# An antibody Fv against a lactococcin 972 family bacteriocin

The target is a lactococcin 972 family bacteriocin from Alloscardovia omnicolens.

Target sequence: MLISLIPISSASAAEAWPNEGGHWIYGAIFPQAYSNYYHANRCHGSTVAASNKRLRTVDIAPGKWAEAHIWWYEGTAQYYYRVC

Starting Fv, with VH and VL each numbered sequentially: VH: EVQLVESGGGLVQPDGSLRLSCAVSGYTIRSPANINWIRQAPGKGLEWVASVFLPSNINYNPSVKGRITISRDDSKNTFYLQMNSLRAEDTAVYYCARGPFLEIPDSKEVWGQGTLVTVSS VL: DIQLTQSPSSLSASVGDRVTITCRASQSVRYDGVDFLNWYQQKPGKAPKLLIYAASRLQSGVPSRFSGSGSGTDFTLTISSLQPEDFATYYCQQLSEDYSTFGQGTKVEIK

Predicted complex (target, then binder):
Amino acid sequence: MLISLIPISSASAAEAWPNEGGHWIYGAIFPQAYSNYYHANRCHGSTVAASNKRLRTVDIAPGKWAEAHIWWYEGTAQYYYRVC
Amino acid sequence: EVQLVESGGGLVQPDGSLRLSCAVSGYTIRSPANINWIRQAPGKGLEWVASVFLPSNINYNPSVKGRITISRDDSKNTFYLQMNSLRAEDTAVYYCARGPFLEIPDSKEVWGQGTLVTVSS
Amino acid sequence: DIQLTQSPSSLSASVGDRVTITCRASQSVRYDGVDFLNWYQQKPGKAPKLLIYAASRLQSGVPSRFSGSGSGTDFTLTISSLQPEDFATYYCQQLSEDYSTFGQGTKVEIK
């Protein structure tokens, strides 16, 4: 399981193409924070966490979005992606 | 500065169809956008119509479910509200709105100016 | 299906008055320690403006004379000293993960 080692806690809407491949979209717009990760070729997942809430997706098959969100969270959110 | 502009309203016959647009500027909708559609019948209060919070988290007011569909075109930076089988009670000004960015100080909620839909018999 | 009932439906007040508007939900709007209740102001011919979110949190740029209180099913919007620009209709809104409803509105008129 690969997890981003650099949590990004400040985002209005952000987008990245990780070195492991795929397309990672994350951010926080009232009332939620989200971490979504697509990979065409590899099993993958995503996680979003704050001080009072956390959601980690199950492993997602290639060619589908892994989507994680938390509603009405406290503090600053951290965002993660992984490949299997 | 973020702006939302609704368009596509007008006069339509009962059981007709209409597509509303919510054009976004000052911000690129490359991520899941938190767009809410809210309507207001003339002289009446606010009514929630539909929301999209994630690509797969789209919710509709039961009174319009099955007749209304949200979609988006990221190349045009625009959200759409497809309205079918329109009824007289769907006559309203339709607004799109986006909540503030939670982790940016002084970010504010943004509303469009509204677009009027009139369903005439 | 959560119904929101505002009281009063309308009121008249003078500049400088303290104004309170209540919102009662048919079911609790409190989830995970947060009250999912917002307050909006709408002036004639304009789009609504968010004042208060999560029952008591003041939106950026909103004057401090506005405040929200309450929990669960009973909520209050307070204007501590009414100003001429506060002539408007006020709405409460509940927002859950899968639907939202608005109160019927409270019209505030300046005497």

All structures and binding outcomes here are computational predictions, and none has been measured.

## The loops around target Ile29 and Phe30

The first round changes VH tyrosine 27 to threonine and VH glycine 99 to valine. Tyr27 grazes target Ala13, while Gly99, in CDR-H3, lies at the edge of target Ile29 and Phe30. Carrying both mutations, the binder is predicted to interact more weakly than the parent sequence. No reliable pose emerges, though a side chain at 99 may crowd the loop.

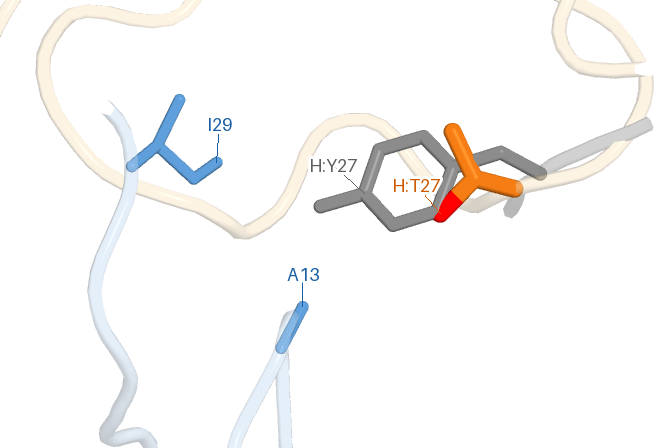
VH tyrosine 27 to threonine, overlaid on the parent pose near target Ala13 and Ile29, with the old side chain gray, the new one orange and the target blue. The close-ups each come from a single predicted structure, whose polar contacts are dashed; the text counts only contacts that most of the models share.

The next round changes VH asparagine 34 to aspartate and VL leucine 95 to alanine. Asn34 hydrogen-bonds to target Gln32 and the backbone of Ile29 and Phe30, and Leu95 rests against target Trp72. The pair renders the binder less potent in the prediction. The pose is uncertain, but aspartate cannot donate hydrogen bonds as an amide does, and alanine offers less hydrophobic surface.

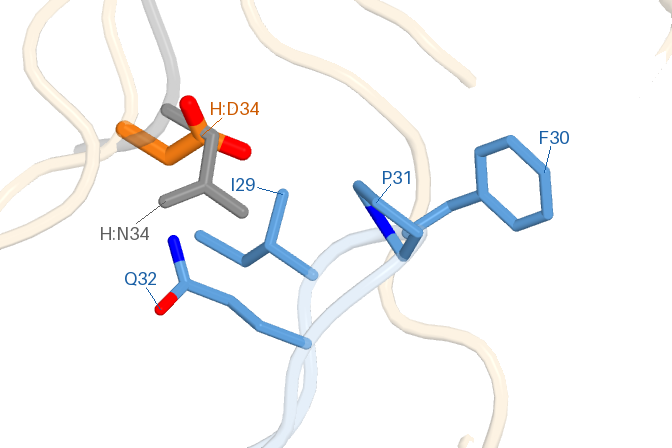
VH asparagine 34 to aspartate, with target Ile29, Phe30, Pro31 and Gln32.

Now VH serine 31 goes to leucine, VH proline 100 to alanine and VL leucine 95 to valine. Ser31 skims target Ala13, Ile25 and Tyr34, Pro100 meets target Phe30 through packing and a backbone hydrogen bond, and Leu95 touches Trp72. The combination is a predicted loss for binding. Without a dependable pose, we can only suspect crowding at 31 or lost packing at the shortened positions.

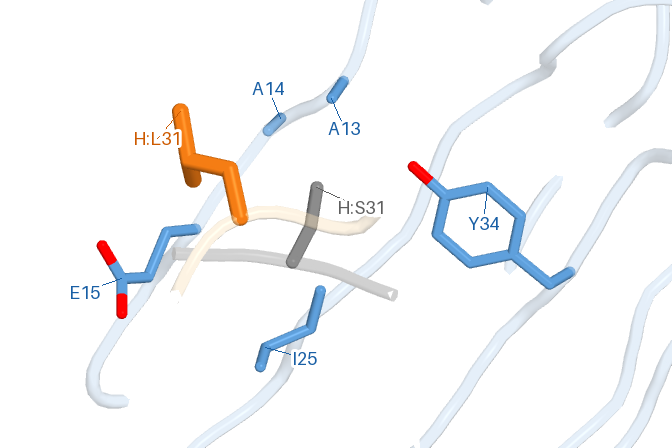
VH serine 31 to leucine, with target Ala13, Glu15, Ile25 and Tyr34.

In CDR-H3, the binder is changed by VH arginine 98 to glutamine and VH phenylalanine 101 to valine. Arg98 brushes target Ile29, and Phe101 lies against target Ser12 and Ile29. No net effect on binding is predicted, so the parent sequence stays. The pose is unresolved, but neither large side chain seems essential here.

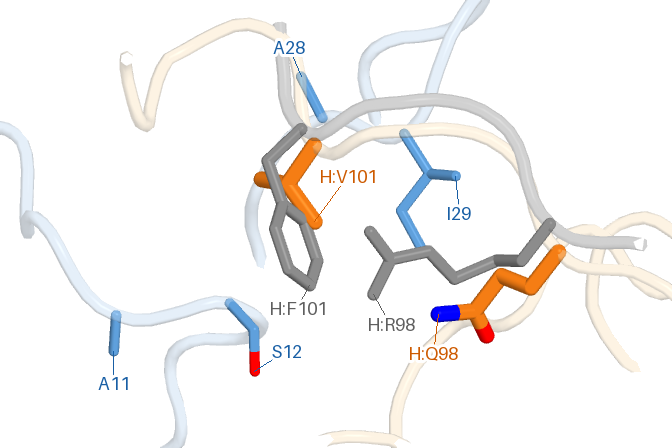
VH phenylalanine 101 to valine and arginine 98 to glutamine, with target Ser12 and Ile29.

## CDR-H2 and its neighbors

This round takes VH proline 55 to arginine, VH glycine 99 to phenylalanine and VL glutamate 97 to serine. Pro55 lightly touches target Asn36 and Glu67, Gly99 borders target Ile29 and Phe30, and Glu97 leans on target Trp71. The modelled interaction is weaker than that of the parent sequence. No trustworthy pose explains why, although bulk at 99 is again a suspect.

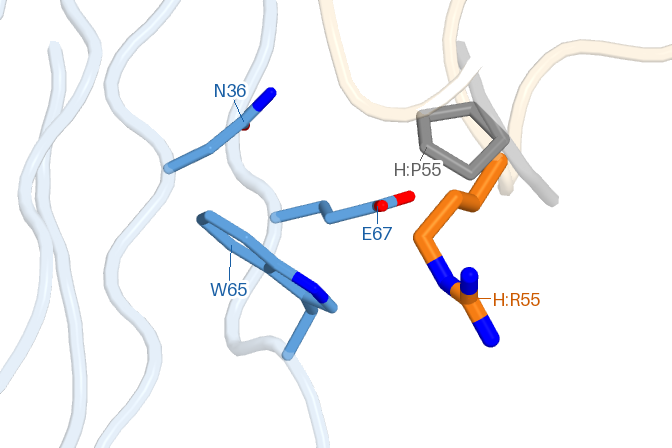
VH proline 55 to arginine, with target Asn36, Trp65 and Glu67.

Next come VH serine 31 to glycine, phenylalanine 53 to leucine and leucine 54 to glycine. Ser31 has only glancing contacts, Phe53 sits against target Gln32 and Trp71, and Leu54 against target His69. These mutations render the binder far more potent in the prediction, and the variant becomes the parent sequence.

Leu53 keeps a backbone hydrogen bond to Gln32, while both glycines make little contact. VH Ser56 gains a backbone hydrogen bond to target Glu67, and VH Arg30 reaches target His23. Trimming may let the loops settle more comfortably, but no single mutation can take the credit.

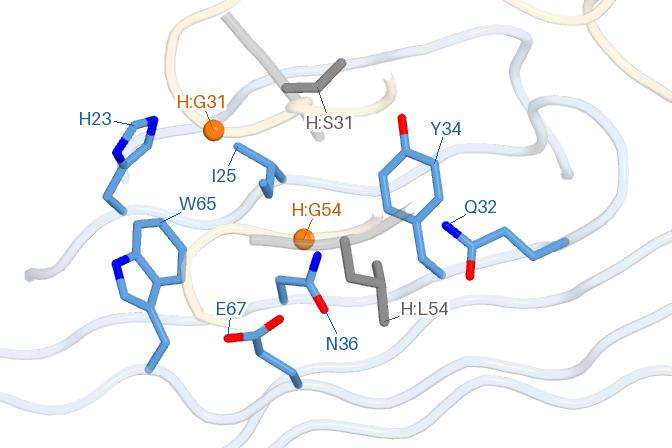
VH serine 31 to glycine and leucine 54 to glycine, with target Ile25, Asn36 and Glu67.

## CDR-H3 and the surrounding contacts

Here VH glycine 99 becomes leucine, VH proline 100 becomes alanine and VL tyrosine 53 becomes leucine. All three original residues border target Phe30, and the framework Tyr53 also touches target Trp72. The set is a large predicted loss for binding. The pose is unreliable, but the packing around Phe30 is plausibly disturbed from several sides.

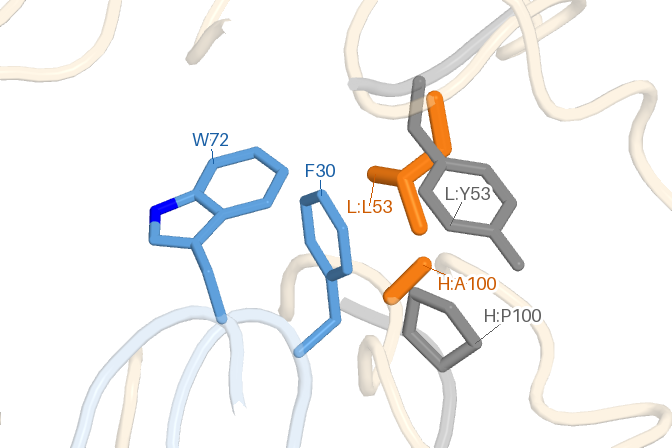
VH proline 100 to alanine and VL tyrosine 53 to leucine, overlaid on the parent pose with target Phe30 and Trp72.

The binder is next changed by VH leucine 102 to methionine and glutamate 103 to threonine. Leu102 nestles among target Ala28, Ile29, Phe30 and Tyr73, while Glu103 hydrogen-bonds to target Ser10, Tyr73 and the Ala77 backbone. What follows is a predicted impairment. Met102 keeps leucine's contacts and adds target Pro31 and Gln32, but Thr103 only skims the surface, making the lost carboxylate the likelier cause.

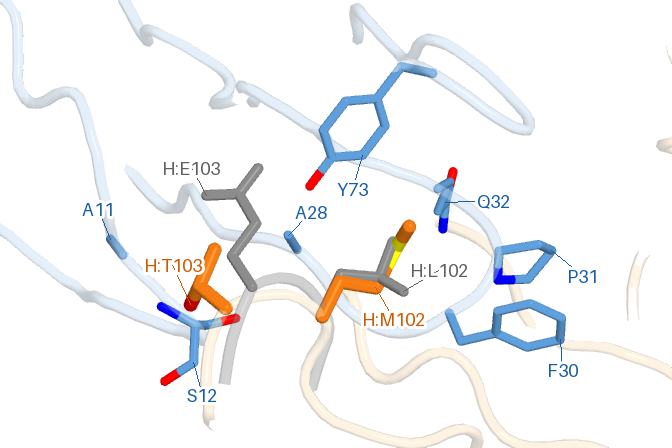
VH leucine 102 to methionine and glutamate 103 to threonine, with target Ala28, Phe30 and Tyr73.

Another round changes VH threonine 28 to tyrosine, VH asparagine 34 to histidine and VL valine 34 to isoleucine. Thr28 grazes target Glu15, Asn34 contacts target Ile29 and Gln32, and Val34 touches target Trp72. The predicted interaction roughly matches that of the parent sequence, which is retained. His34 keeps the Gln32 hydrogen bond and adds target Tyr34, Ile34 still meets Trp72, and Tyr28 remains peripheral. Preserved contacts probably explain the tie.

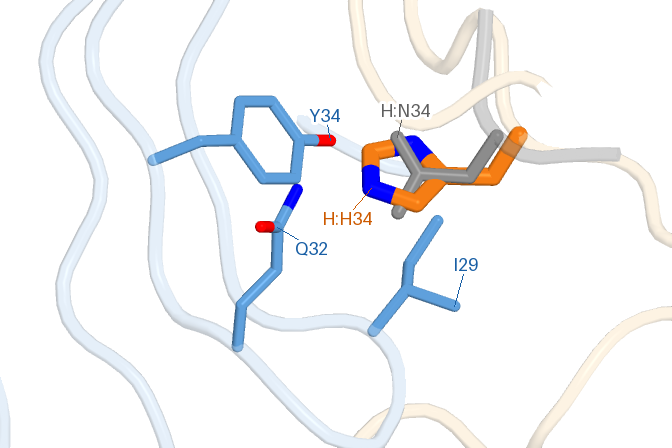
VH asparagine 34 to histidine, with target Ile29, Gln32 and Tyr34.

Then VH proline 100 goes to methionine and glutamate 103 to aspartate. Pro100 holds target Phe30, and Glu103 supplies its hydrogen bonds and touches target Tyr73 and Thr76. The pair renders the binder far more potent in the model, and both mutations are carried forward.

Met100 preserves the packing and backbone bond with Phe30. Asp103 gives up the hydrogen bonds and rests against target Ser12 and Thr76, while VH Leu102 gains target Trp72 and a backbone bond to Gly75. The loop may therefore seat better as a whole. Since alanine at 100 and threonine at 103 appear only in weaker variants, neither removing proline nor shortening glutamate seems sufficient.

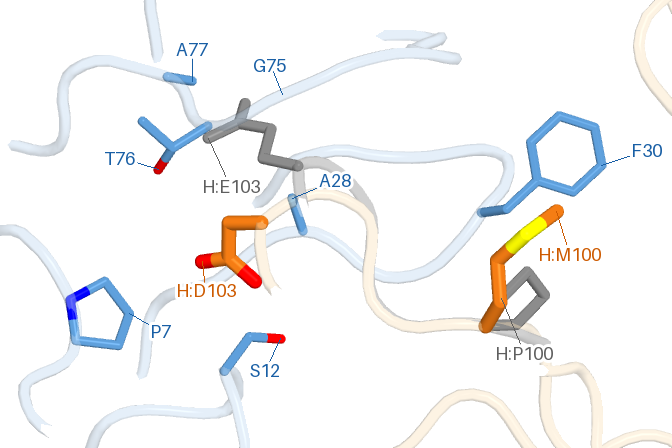
VH glutamate 103 to aspartate and proline 100 to methionine, with target Ser12, Phe30, Gly75 and Thr76.

## The surfaces around target Glu67 and Glu15

In CDR-H2, VH leucine 53 goes to valine, serine 56 to arginine and asparagine 57 to isoleucine. Leu53 lies against target Gln32, Ser56 hydrogen-bonds to target Glu67 through backbone and side chain, and Asn57 skims target Glu67 and His69. The trio is a large predicted loss for binding. Val53 nearly lets go of Gln32, yet Arg56 forms a salt bridge with Glu67 and reaches target Trp65, and Ile57 also meets Glu67. These contacts do not explain so large a drop.

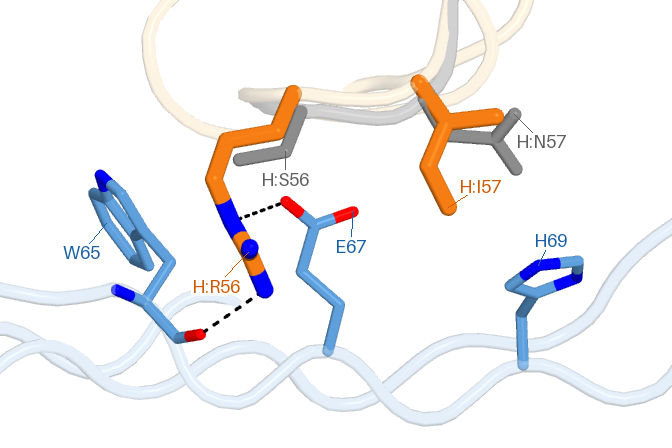
VH serine 56 to arginine and asparagine 57 to isoleucine, with target Trp65, Glu67 and His69.

The binder is now changed by VH arginine 30 to lysine and proline 55 to asparagine. Arg30 forms a salt bridge with target Glu15 and touches His23, while Pro55 sits against target Trp65 and Glu67. The computed result is impaired binding. Lys30 touches Glu15 without the bridge, Asn55 makes only faint contact, and VH Ser56 and Leu102 each lose a backbone bond. Proline's ring may be holding CDR-H2 in shape.

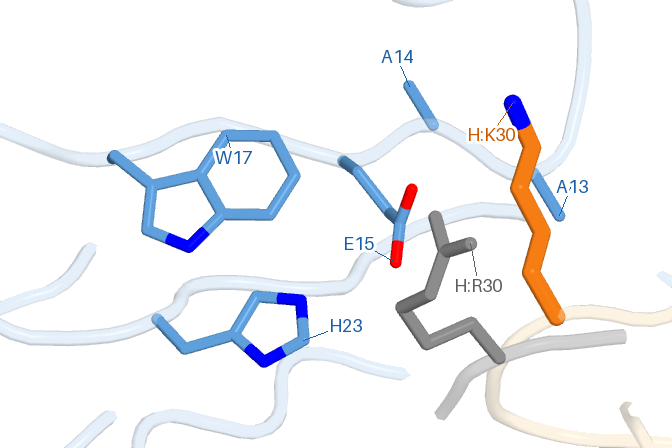
VH arginine 30 to lysine, with target Glu15, Trp17 and His23.

The following round takes VH proline 55 to arginine, VH isoleucine 104 to phenylalanine and VL serine 96 to tyrosine. Pro55 contacts target Trp65 and Glu67, Ile104 covers target Ala11 and Ser12, and Ser96 brushes target Trp71. The predicted interaction is far weaker than that of the parent sequence. Arg55 keeps only Glu67, neither new aromatic finds a lasting contact, and Leu102 loses its Gly75 bond. The added bulk may unseat the loops.

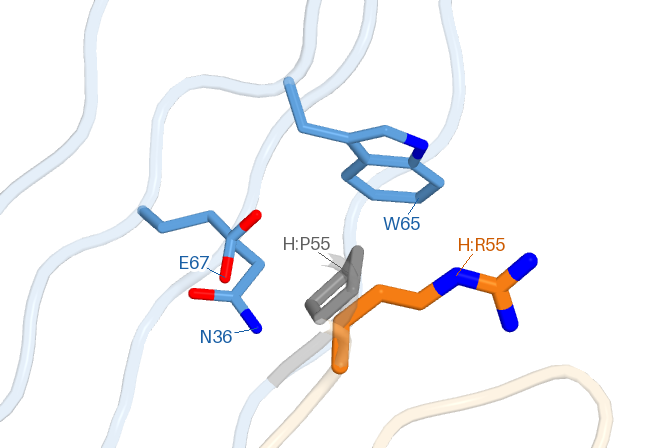
VH proline 55 to arginine, with target Asn36, Trp65 and Glu67.

## CDR-H1 and the target's N-terminal stretch

Here VH proline 32 and isoleucine 104 each become aspartate. Pro32 rests against target Ile25 and Asn36, and Ile104 against target Ala11 and Ser12. The pair renders the binder neither more nor less potent in the prediction and is not kept. Asp32 makes only slight contact and Asp104 none that persists, suggesting that the original packing is dispensable or offset by small gains elsewhere.

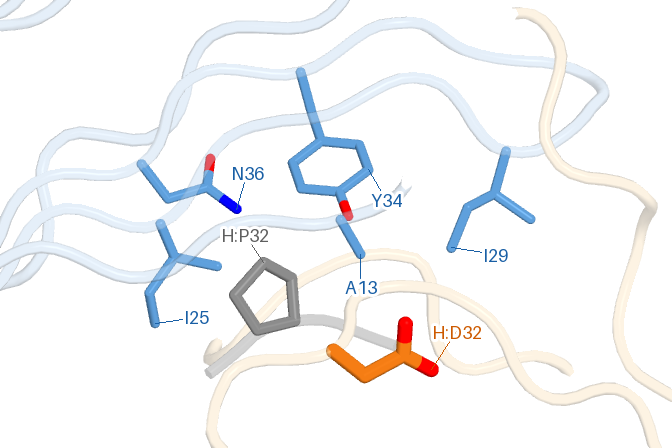
VH proline 32 to aspartate, with target Ala13, Ile25, Tyr34 and Asn36.

Next, VH arginine 30 goes to serine, phenylalanine 101 to tyrosine and isoleucine 104 to serine. Arg30 pairs with target Glu15, Phe101 touches target Ser12 and Ile29, and Ile104 touches target Ala11 and Ser12. Together they are a predicted gain for binding and enter the parent sequence. Ser30 hydrogen-bonds to Glu15, Tyr101 lies against target Ala13 and Ile29, and Ser104 makes no stable contact. A short hydrogen bond apparently can replace the salt bridge, though the three contributions are not separated.

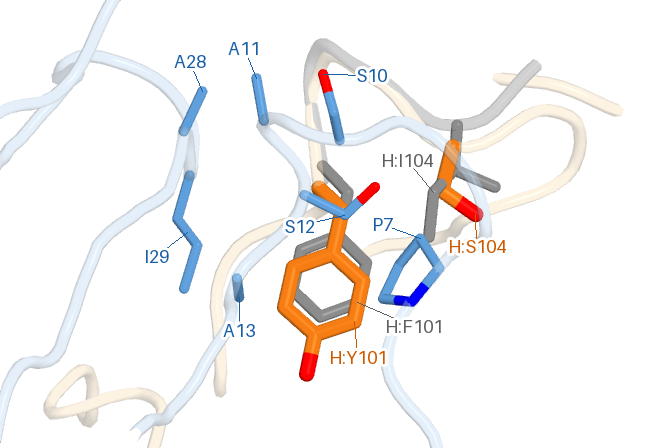
VH phenylalanine 101 to tyrosine and isoleucine 104 to serine, with target Ser12, Ala13 and Ile29.

The binder is then changed by VH serine 30 to alanine and VL aspartate 32 to asparagine. Ser30 hydrogen-bonds to target Glu15, and Asp32 forms a salt bridge with target Lys53. What follows is a severe predicted impairment. Ala30 cannot make the bond, Asn32 keeps only a hydrogen bond to Lys53, and Leu102 loses its Gly75 bond. Weakening two polar anchors probably loosens the interface.

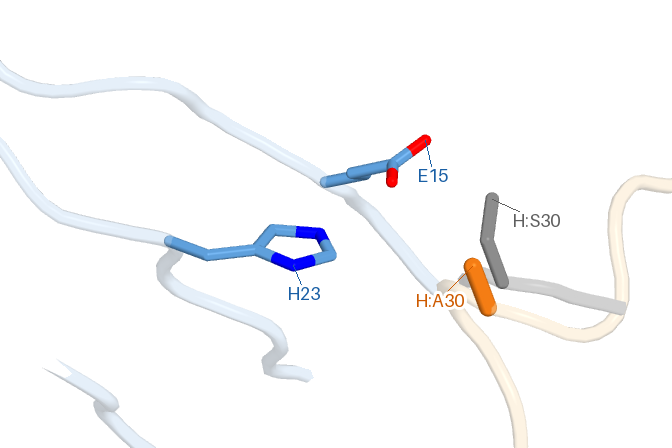
VH serine 30 to alanine, with target Glu15 and His23.

## What the target wants from a binder

The best design carries VH Ser30, Gly31, Leu53, Gly54, Met100, Tyr101, Asp103 and Ser104, with VL unchanged. It has a confidently modelled interface and is predicted to bind far better than the start.

Its sequence: VH: EVQLVESGGGLVQPDGSLRLSCAVSGYTISGPANINWIRQAPGKGLEWVASVLGPSNINYNPSVKGRITISRDDSKNTFYLQMNSLRAEDTAVYYCARGMYLDSPDSKEVWGQGTLVTVSS VL: DIQLTQSPSSLSASVGDRVTITCRASQSVRYDGVDFLNWYQQKPGKAPKLLIYAASRLQSGVPSRFSGSGSGTDFTLTISSLQPEDFATYYCQQLSEDYSTFGQGTKVEIK

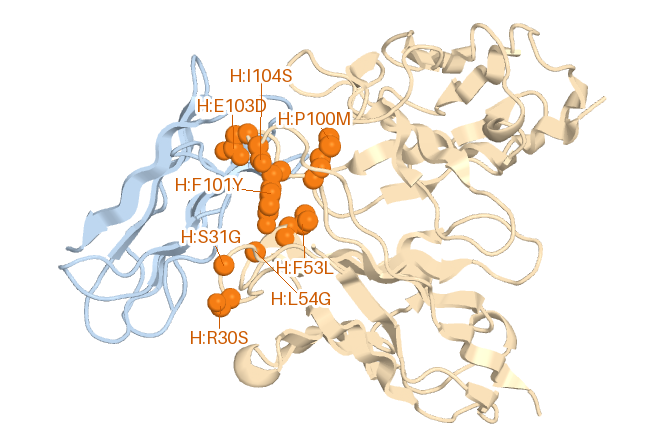
The final complex, with the target pale blue, the binder pale orange and the side chains that differ from the start as orange spheres.

The predictions favor hydrophobic cover for target Ile29 and Phe30, supplied by VH Met100, Tyr101 and Leu102 and by VL Phe36, Tyr53 and Leu95. Backbone bonds from VH 100 and 102 to target Phe30, Ala28 and Gly75 fasten this core, with a short acidic residue at VH 103 beside it. Around it, the models favor leucine at VH 53 against target Gln32, proline and serine at VH 55 and 56 against target Glu67, a hydrogen-bond donor at VH 30 for target Glu15, and a carboxylate at VL 32 for target Lys53.

Small residues appear to suit VH 31, 54 and 104. The changes to avoid are adding a side chain at VH 99, replacing VH Pro55, shortening VL Leu95 and placing alanine at VH 100. Each recurs only in variants with weaker predicted binding, although always alongside other mutations.